The target is a bacterial MaoC-like domain-containing protein.

Target sequence: MEFEKLEIGMSECLGKTITEADILNFAGVSLDVNPLHLNEEYAKKTMFKGRIAHGIIGAGLISAVIGTKLPGEGTIYLSQNLKFIAPVKIGDTITAKVEIVELNQEKKKVGLKTTCTNQNGVLVIDGEAKVLKK

Starting minibinder sequence: GESPAAQYRRMKAAAYEMSQLVMQGRVGEISERQIEEMLRYMDENPEFKRQYAILYDNLRKELAAIRRR

Predicted complex (target, then binder):
Amino acid sequence: MEFEKLEIGMSECLGKTITEADILNFAGVSLDVNPLHLNEEYAKKTMFKGRIAHGIIGAGLISAVIGTKLPGEGTIYLSQNLKFIAPVKIGDTITAKVEIVELNQEKKKVGLKTTCTNQNGVLVIDGEAKVLKK
Amino acid sequence: GESPAAQYRRMKAAAYEMSQLVMQGRVGEISERQIEEMLRYMDENPEFKRQYAILYDNLRKELAAIRRR
């Protein structure tokens, strides 16, 4: 989408059910092999009562919305801030949402509100991003 | 007085901090007064309560534990 077509209040989203395969693949690519994500007997003894996904996986869904939907192809990430609010369990469906909250016409910069929620409407990530779109 | 917008920002920041303590197994460090204020706000603000439902459940449990002491 060309920058000139962007408007404050525009939003897009992407939903995905988080699987064990997602967690294993992320551990492999990131080297984050924390037993909290990989060892069910270990994770059962934590306050989470079982394995949880790496929190940063939700940021990948946010990135997918930004890079493929809004603003879409040609978008360059400049900065991002994330707060991790609640854990994600295997089988949770996570919806990433990106909303335009700021536009700088001169510099072609876009301010985005970025969130992830689970299937029950529980907030799991709250954050923001700044991107460049020509 | 505190505006609704200012209250929302303060409660959101507190909910983030409390959520961090819950995830660390440290919910017992949150005072009874803080728990009561947050639960009251959530009961009065259903969308906020839904977004922070995991925190809500943990705070309810902790308040019950405090009152049994």

Every structure and every effect on binding described here is a computed prediction, not a measurement.

## Design 1: positions 20 and 23

Q: Is Q20->V + M23->W in the binder likely to hurt its interaction with the target?

A: Yes, predicted binding falls sharply, so the starting design remains the incumbent. On helix 1, binder Q20 hydrogen-bonds to the backbone of target F84, while binder M23 rests against target F48 and A86. Valine cannot make that bond, and tryptophan may be too bulky, but the variant has no reliable docked structure to check either idea against.

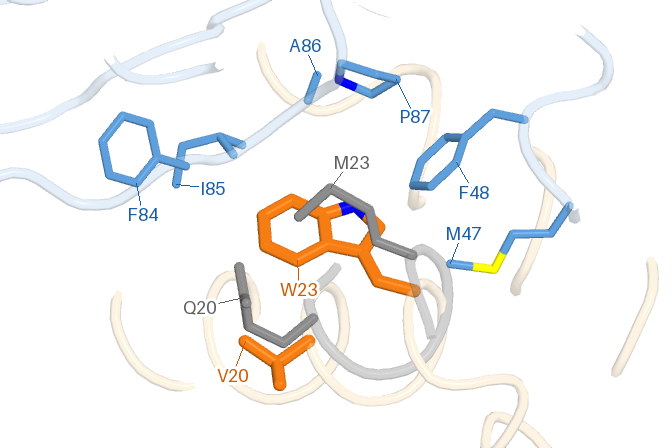
Q20->V + M23->W near target M47, F48 and F84 to P87, with old side chains gray, new ones orange and target residues blue. Only one of the repeated predictions is pictured each time, with dashes for its possible hydrogen bonds; the text goes by what most predictions agree on, which may be fewer bonds.

## Design 2: positions 23 and 50

Q: Does M23->I + R50->A improve predicted binding?

A: No, it is far worse, and the binder can no longer be placed with confidence. Branched isoleucine may fit against target F48 and A86 less well than flexible methionine. Binder R50 only grazes target N120, G121 and V122, but its loss could also contribute.

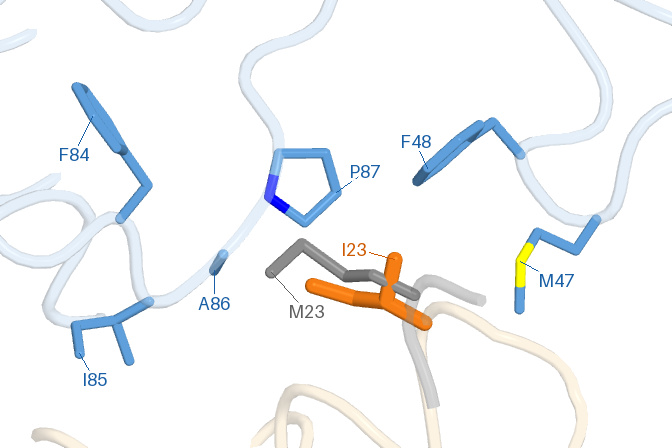
M23->I beside target M47, F48 and F84 to P87.

## Design 3: position 51

Q: True or false: Q51->R is predicted to strengthen binding?

A: False; computed binding is essentially unchanged, and the incumbent stays. Binder Q51, on helix 3, makes a backbone-to-backbone hydrogen bond with target L123, which arginine preserves. Binder R51 and Y52 both gain packing against that leucine, without evident benefit.

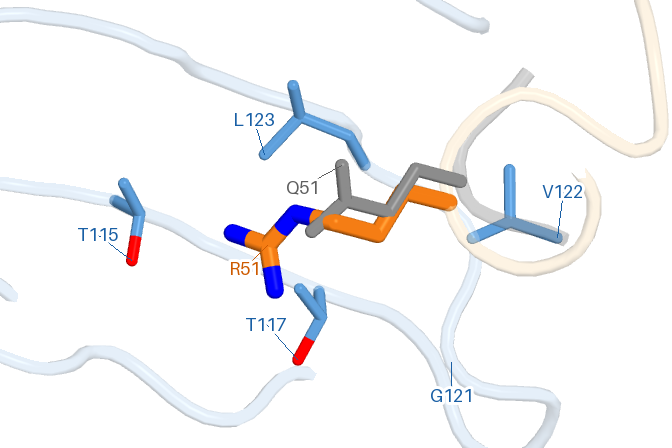
Q51->R with target T115, T117 and G121 to L123.

## Design 4: positions 19 and 51

Q: Is the S19->W + Q51->T variant expected to be a stronger binder than the incumbent, or a weaker one?

A: A much weaker one, by prediction. In the incumbent, binder S19 lightly brushes target I85, and binder Q51 bonds to the backbone of target L123. The variant finds no dependable bound arrangement. Tryptophan may overfill the space around the small serine, though neither change is tested alone.

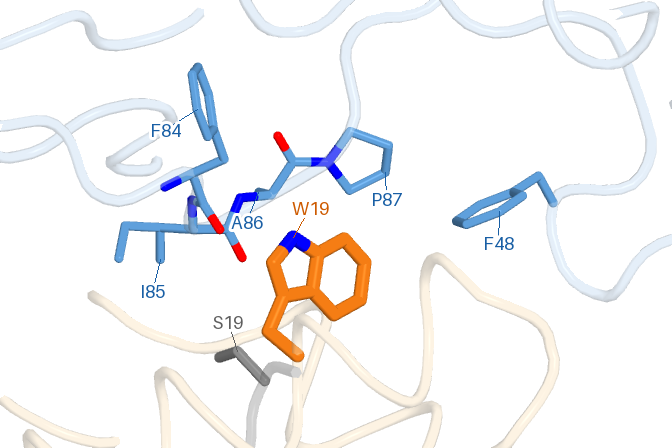
S19->W facing target F48 and F84 to P87.

## Design 5: position 47

Q: Does E47->D leave modelled binding better or worse than the incumbent's?

A: Neither; it looks about equal, and the change is not kept. Neither acid makes a lasting target contact from this spot on helix 3, so shortening the side chain while keeping its charge probably matters little.

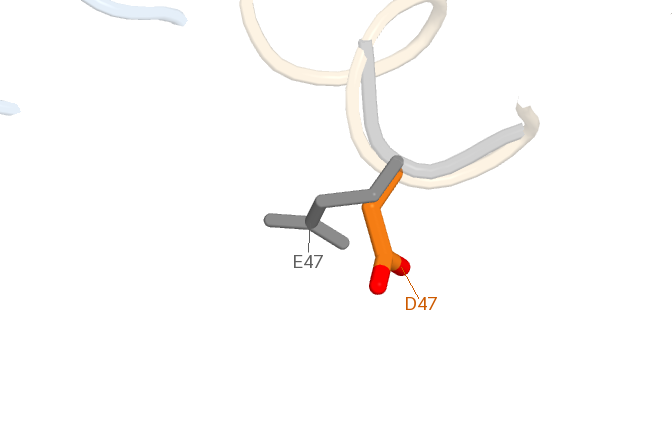
E47->D, with no target residue near enough to draw.

## Design 6: position 50

Q: Would you expect R50->V to hold the target more firmly than the incumbent does?

A: No, the predicted hold is about as firm, so arginine stays. Binder R50 skims the target loop from N120 to V122. Valine settles against target G121, and binder Y52 gains contact with target L123, but this extra packing apparently adds little.

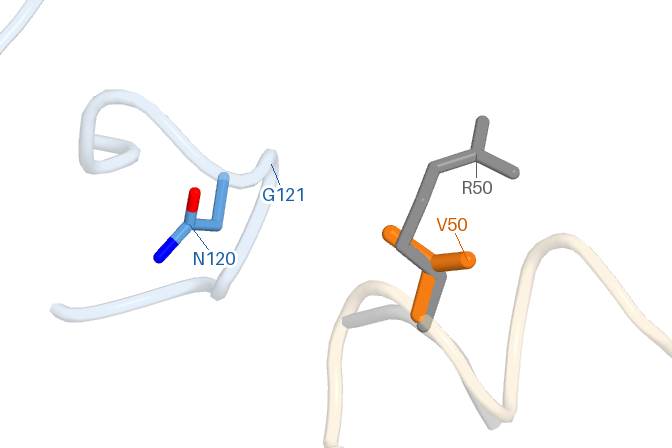
R50->V next to target N120 and G121.

## Design 7: positions 12 and 51

Q: Is K12->I + Q51->M likely to harm the interaction?

A: Yes, the predicted harm is large, and the binder's placement becomes uncertain. Binder K12 forms a salt bridge with target D126, which uncharged isoleucine cannot replace. Methionine could in principle keep the backbone bond to target L123, so the lost charge is a plausible cause, though an unproven one.

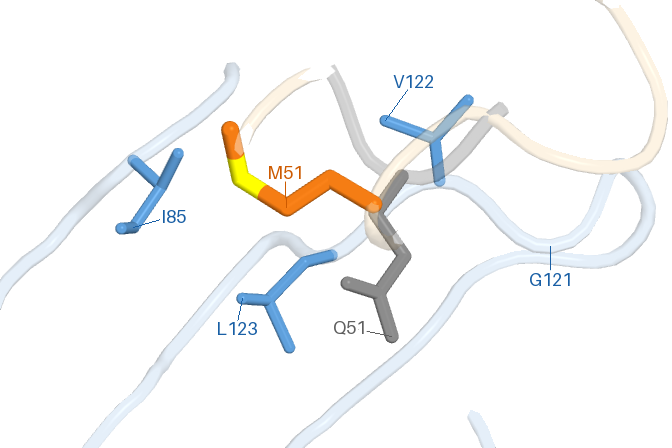
Q51->M among target I85, G121, V122 and L123.

## Design 8: position 51

Q: Does Q51->I make the binder bind better in the prediction?

A: No, computed binding is worse, and no trustworthy bound structure emerges. The bond from binder Q51 to target L123 uses only backbone atoms, which isoleucine also has, so the contacts do not explain the loss.

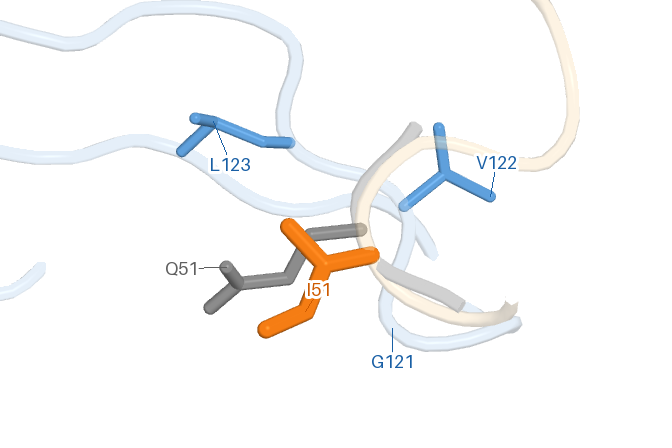
Q51->I alongside target G121, V122 and L123.

## Design 9: position 54

Q: True or false: I54->Y strengthens predicted binding?

A: True, it improves greatly, and this design becomes the incumbent. On helix 3, binder I54 leans on target V122, whereas tyrosine lies against target A86 and P87. Aromatic rings often pack well on proline, which may explain the gain from this single change. Elsewhere, binder Y16 gains packing and a hydrogen bond with target D126, while binder K12 comes near the like charge of target K113.

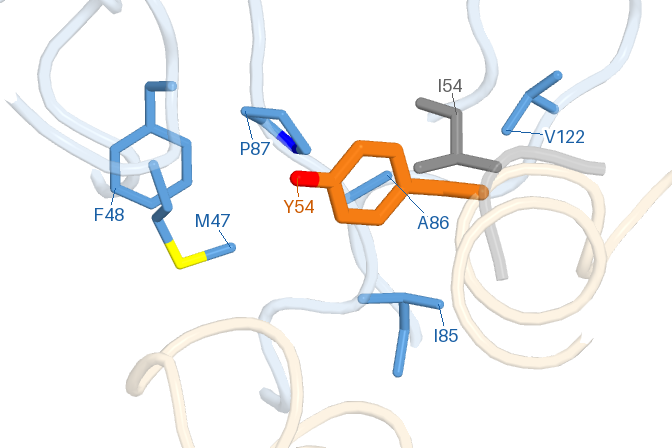
I54->Y with target M47, F48, I85 to P87 and V122.

## Design 10: positions 16 and 51

Q: Which better describes Y16->K + Q51->R: a stronger predicted binder than the incumbent, or a weaker one?

A: A stronger one, as computed, and both changes carry forward. On helix 1, lysine keeps tyrosine's packing against target K83, I85 and D126, and replaces the hydrogen bond to that aspartate with a salt bridge. Binder K12 loses its own bridge there, and binder Q20 gains contact with target K83. Binder R51 retains the backbone bond to target L123. Since Q51->R alone is neutral in the starting design, lysine may contribute more, but the background now differs.

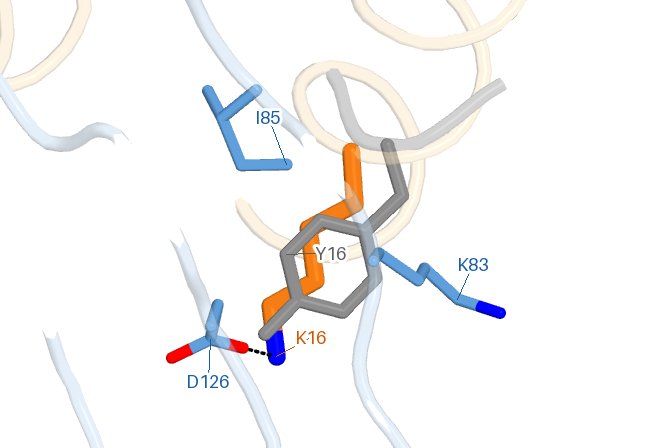
Y16->K opposite target K83, I85 and D126.

## Design 11: positions 22 and 54

Q: With V22->I + Y54->F, is binding expected to be better or worse?

A: Neither; the prediction is about level, and the incumbent stands. Binder residue 22 just brushes target M47 either way. Phenylalanine keeps the contacts with target A86 and P87 and adds target M47, suggesting that the ring matters more than tyrosine's hydroxyl. Binder Q20 loses its bond to target F84 at no apparent net cost.

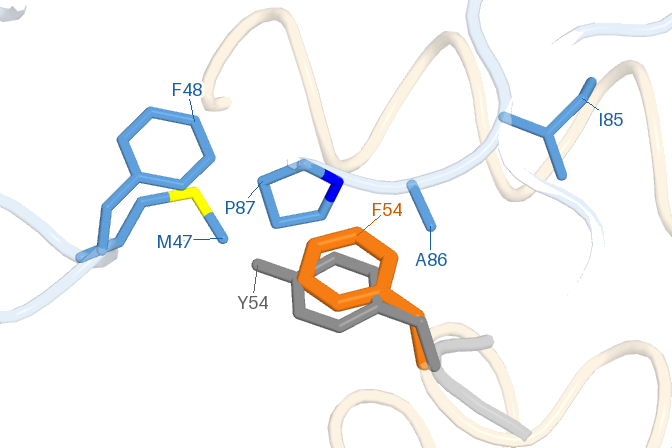
Y54->F near target M47, F48 and I85 to P87.

## Design 12: positions 17 and 51

Q: Do you expect E17->D + R51->M to leave the target more firmly bound?

A: No, modelled binding is about as firm, and neither change is adopted. Binder residue 17 has no consistent target contact before or after. Methionine keeps the backbone bond to target L123, so arginine's charge seems dispensable, and binder K16 slips off target I85 without clear consequence.

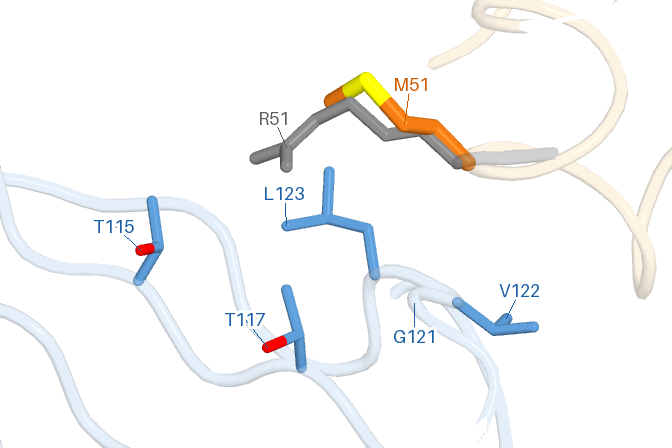
R51->M beside target T115, T117 and G121 to L123.

## Design 13: positions 16 and 51

Q: Is K16->D + R51->T likely to hurt the interaction?

A: No, it is predicted to help, and this becomes the incumbent. Aspartate still sits against target K83, I85 and D126, but trades a salt bridge for a like charge near target D126. Binder K12 regains its bridge to that residue, perhaps because a second lysine no longer competes. Threonine keeps the backbone bond to target L123 and adds packing there, while binder Q20 loses its bond to target F84. The gains apparently outweigh the costs, though neither change can take sole credit.

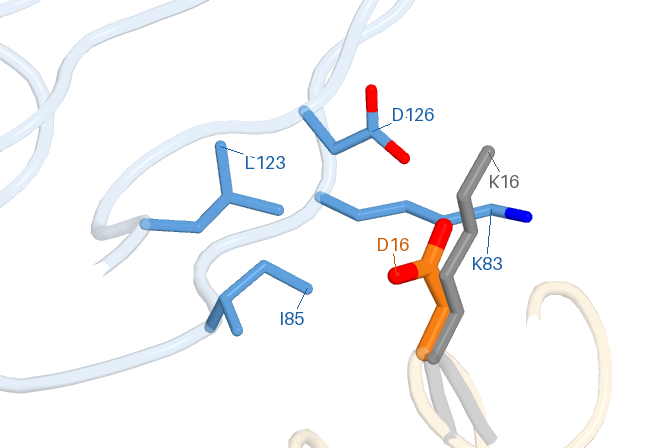
K16->D with target K83, I85, L123 and D126.

## Design 14: positions 52 and 54

Q: Does Y52->R + Y54->F raise predicted binding?

A: No, it drops steeply. Binder Y52 covers target I85 and L123, whereas arginine scarcely reaches the leucine. Binder F54 keeps target A86 and P87 and adds target M47, as in design 11, so suspicion falls on replacing a ring with a charge beside nonpolar residues. Binder D16 gains a salt bridge with target K83, but binder D16, Q20 and M23 lose packing against target D126, K83 and I85, respectively.

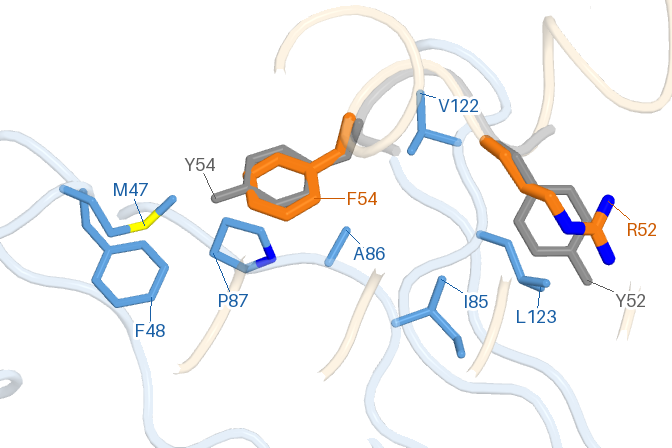
Y52->R + Y54->F near target M47, F48, I85 to P87, V122 and L123.

## Design 15: positions 16 and 54

Q: Does D16->Y + Y54->I leave computed binding better or worse?

A: Far worse, by prediction. Binder Y16 keeps aspartate's packing partners, adds target L123 and hydrogen-bonds to target D126. Binder I54 touches target A86, P87 and V122, and binder Q20 exchanges packing on target K83 for its bond to target F84. These contacts alone do not explain the drop, but design 9 suggests that losing the ring at binder position 54 is costly.

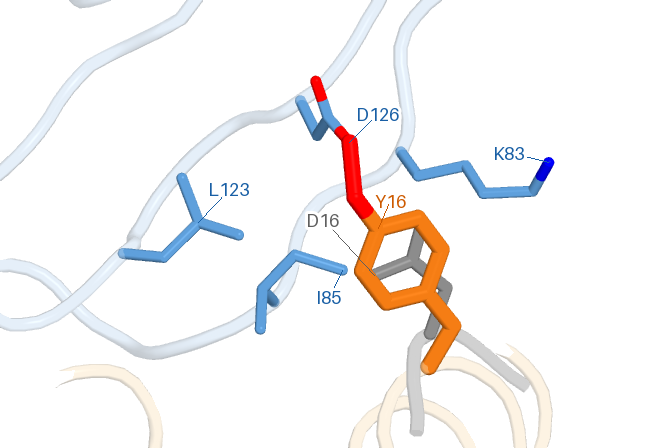
D16->Y facing target K83, I85, L123 and D126.

## Design 16: positions 16 and 23

Q: Should we expect D16->W + M23->S to grip the target more firmly than the incumbent?

A: No, the predicted grip is much weaker. Binder M23 spans target F48, I85, A86 and P87, while small, polar serine only grazes target M47, F48 and F84. Tryptophan retains packing on target K83 alone, and binder Q20 loses contact with that lysine. Both changes remove packing, so either could be responsible.

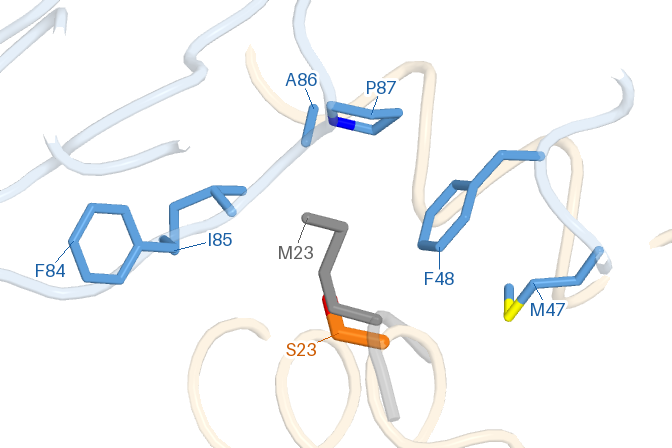
M23->S beside target M47, F48 and F84 to P87.

## Design 17: positions 19 and 22

Q: True or false: S19->M + V22->W strengthens modelled binding?

A: False; it becomes far weaker. Methionine rests on target I85, as serine does in the incumbent, and tryptophan turns a glancing touch on target M47 into packing. However, binder D16 loses target I85 and D126 while gaining a salt bridge to target K83, and binder Q20 loses its packing on that lysine. The added bulk may shift helix 1.

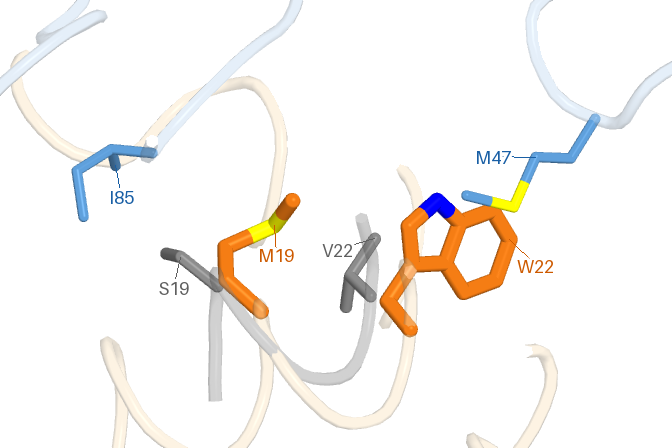
S19->M + V22->W next to target M47 and I85.

## What the target wants

Design 13 is the best overall, with a confidently modelled interface and far better predicted binding than the start. It carries Y16->D + Q51->T + I54->Y.

Final sequence: GESPAAQYRRMKAAADEMSQLVMQGRVGEISERQIEEMLRYMDENPEFKRTYAYLYDNLRKELAAIRRR

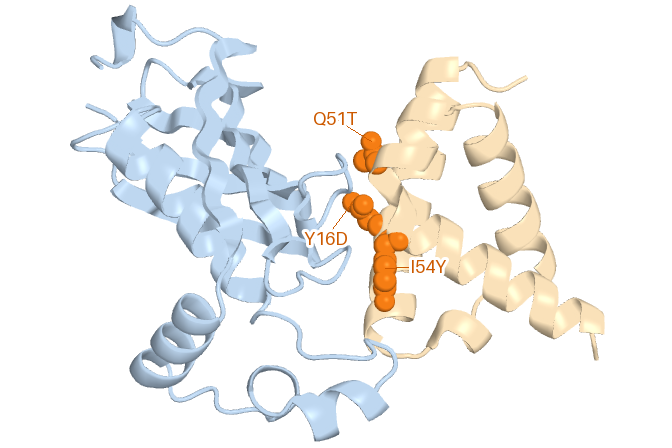
The final complex, with the target pale blue, the binder pale orange and side chains that differ from the start as orange spheres.

Most clearly, the predictions favor an aromatic ring at binder position 54, against target A86 and P87; tyrosine serves, and phenylalanine appears to as well. They also favor covering the neighboring nonpolar surface, with binder M23 on target F48 and I85 to P87, and binder Y52 on target I85 and L123. The evidence for these two comes from paired changes.

On the polar side, they favor binder K12 bridging to target D126 and binder Q20 lying against target K83. Aspartate at binder position 16 does well together with threonine at 51, despite the nearby like charge. Position 51 bonds to target L123 through its backbone and accepts several side chains, although isoleucine fares poorly in the starting design.

The predictions disfavor designs that put bulky residues at binder positions 19 and 22, replace binder K12 or M23, or remove the rings at binder positions 52 and 54. Extra contacts alone do not reliably improve predicted binding.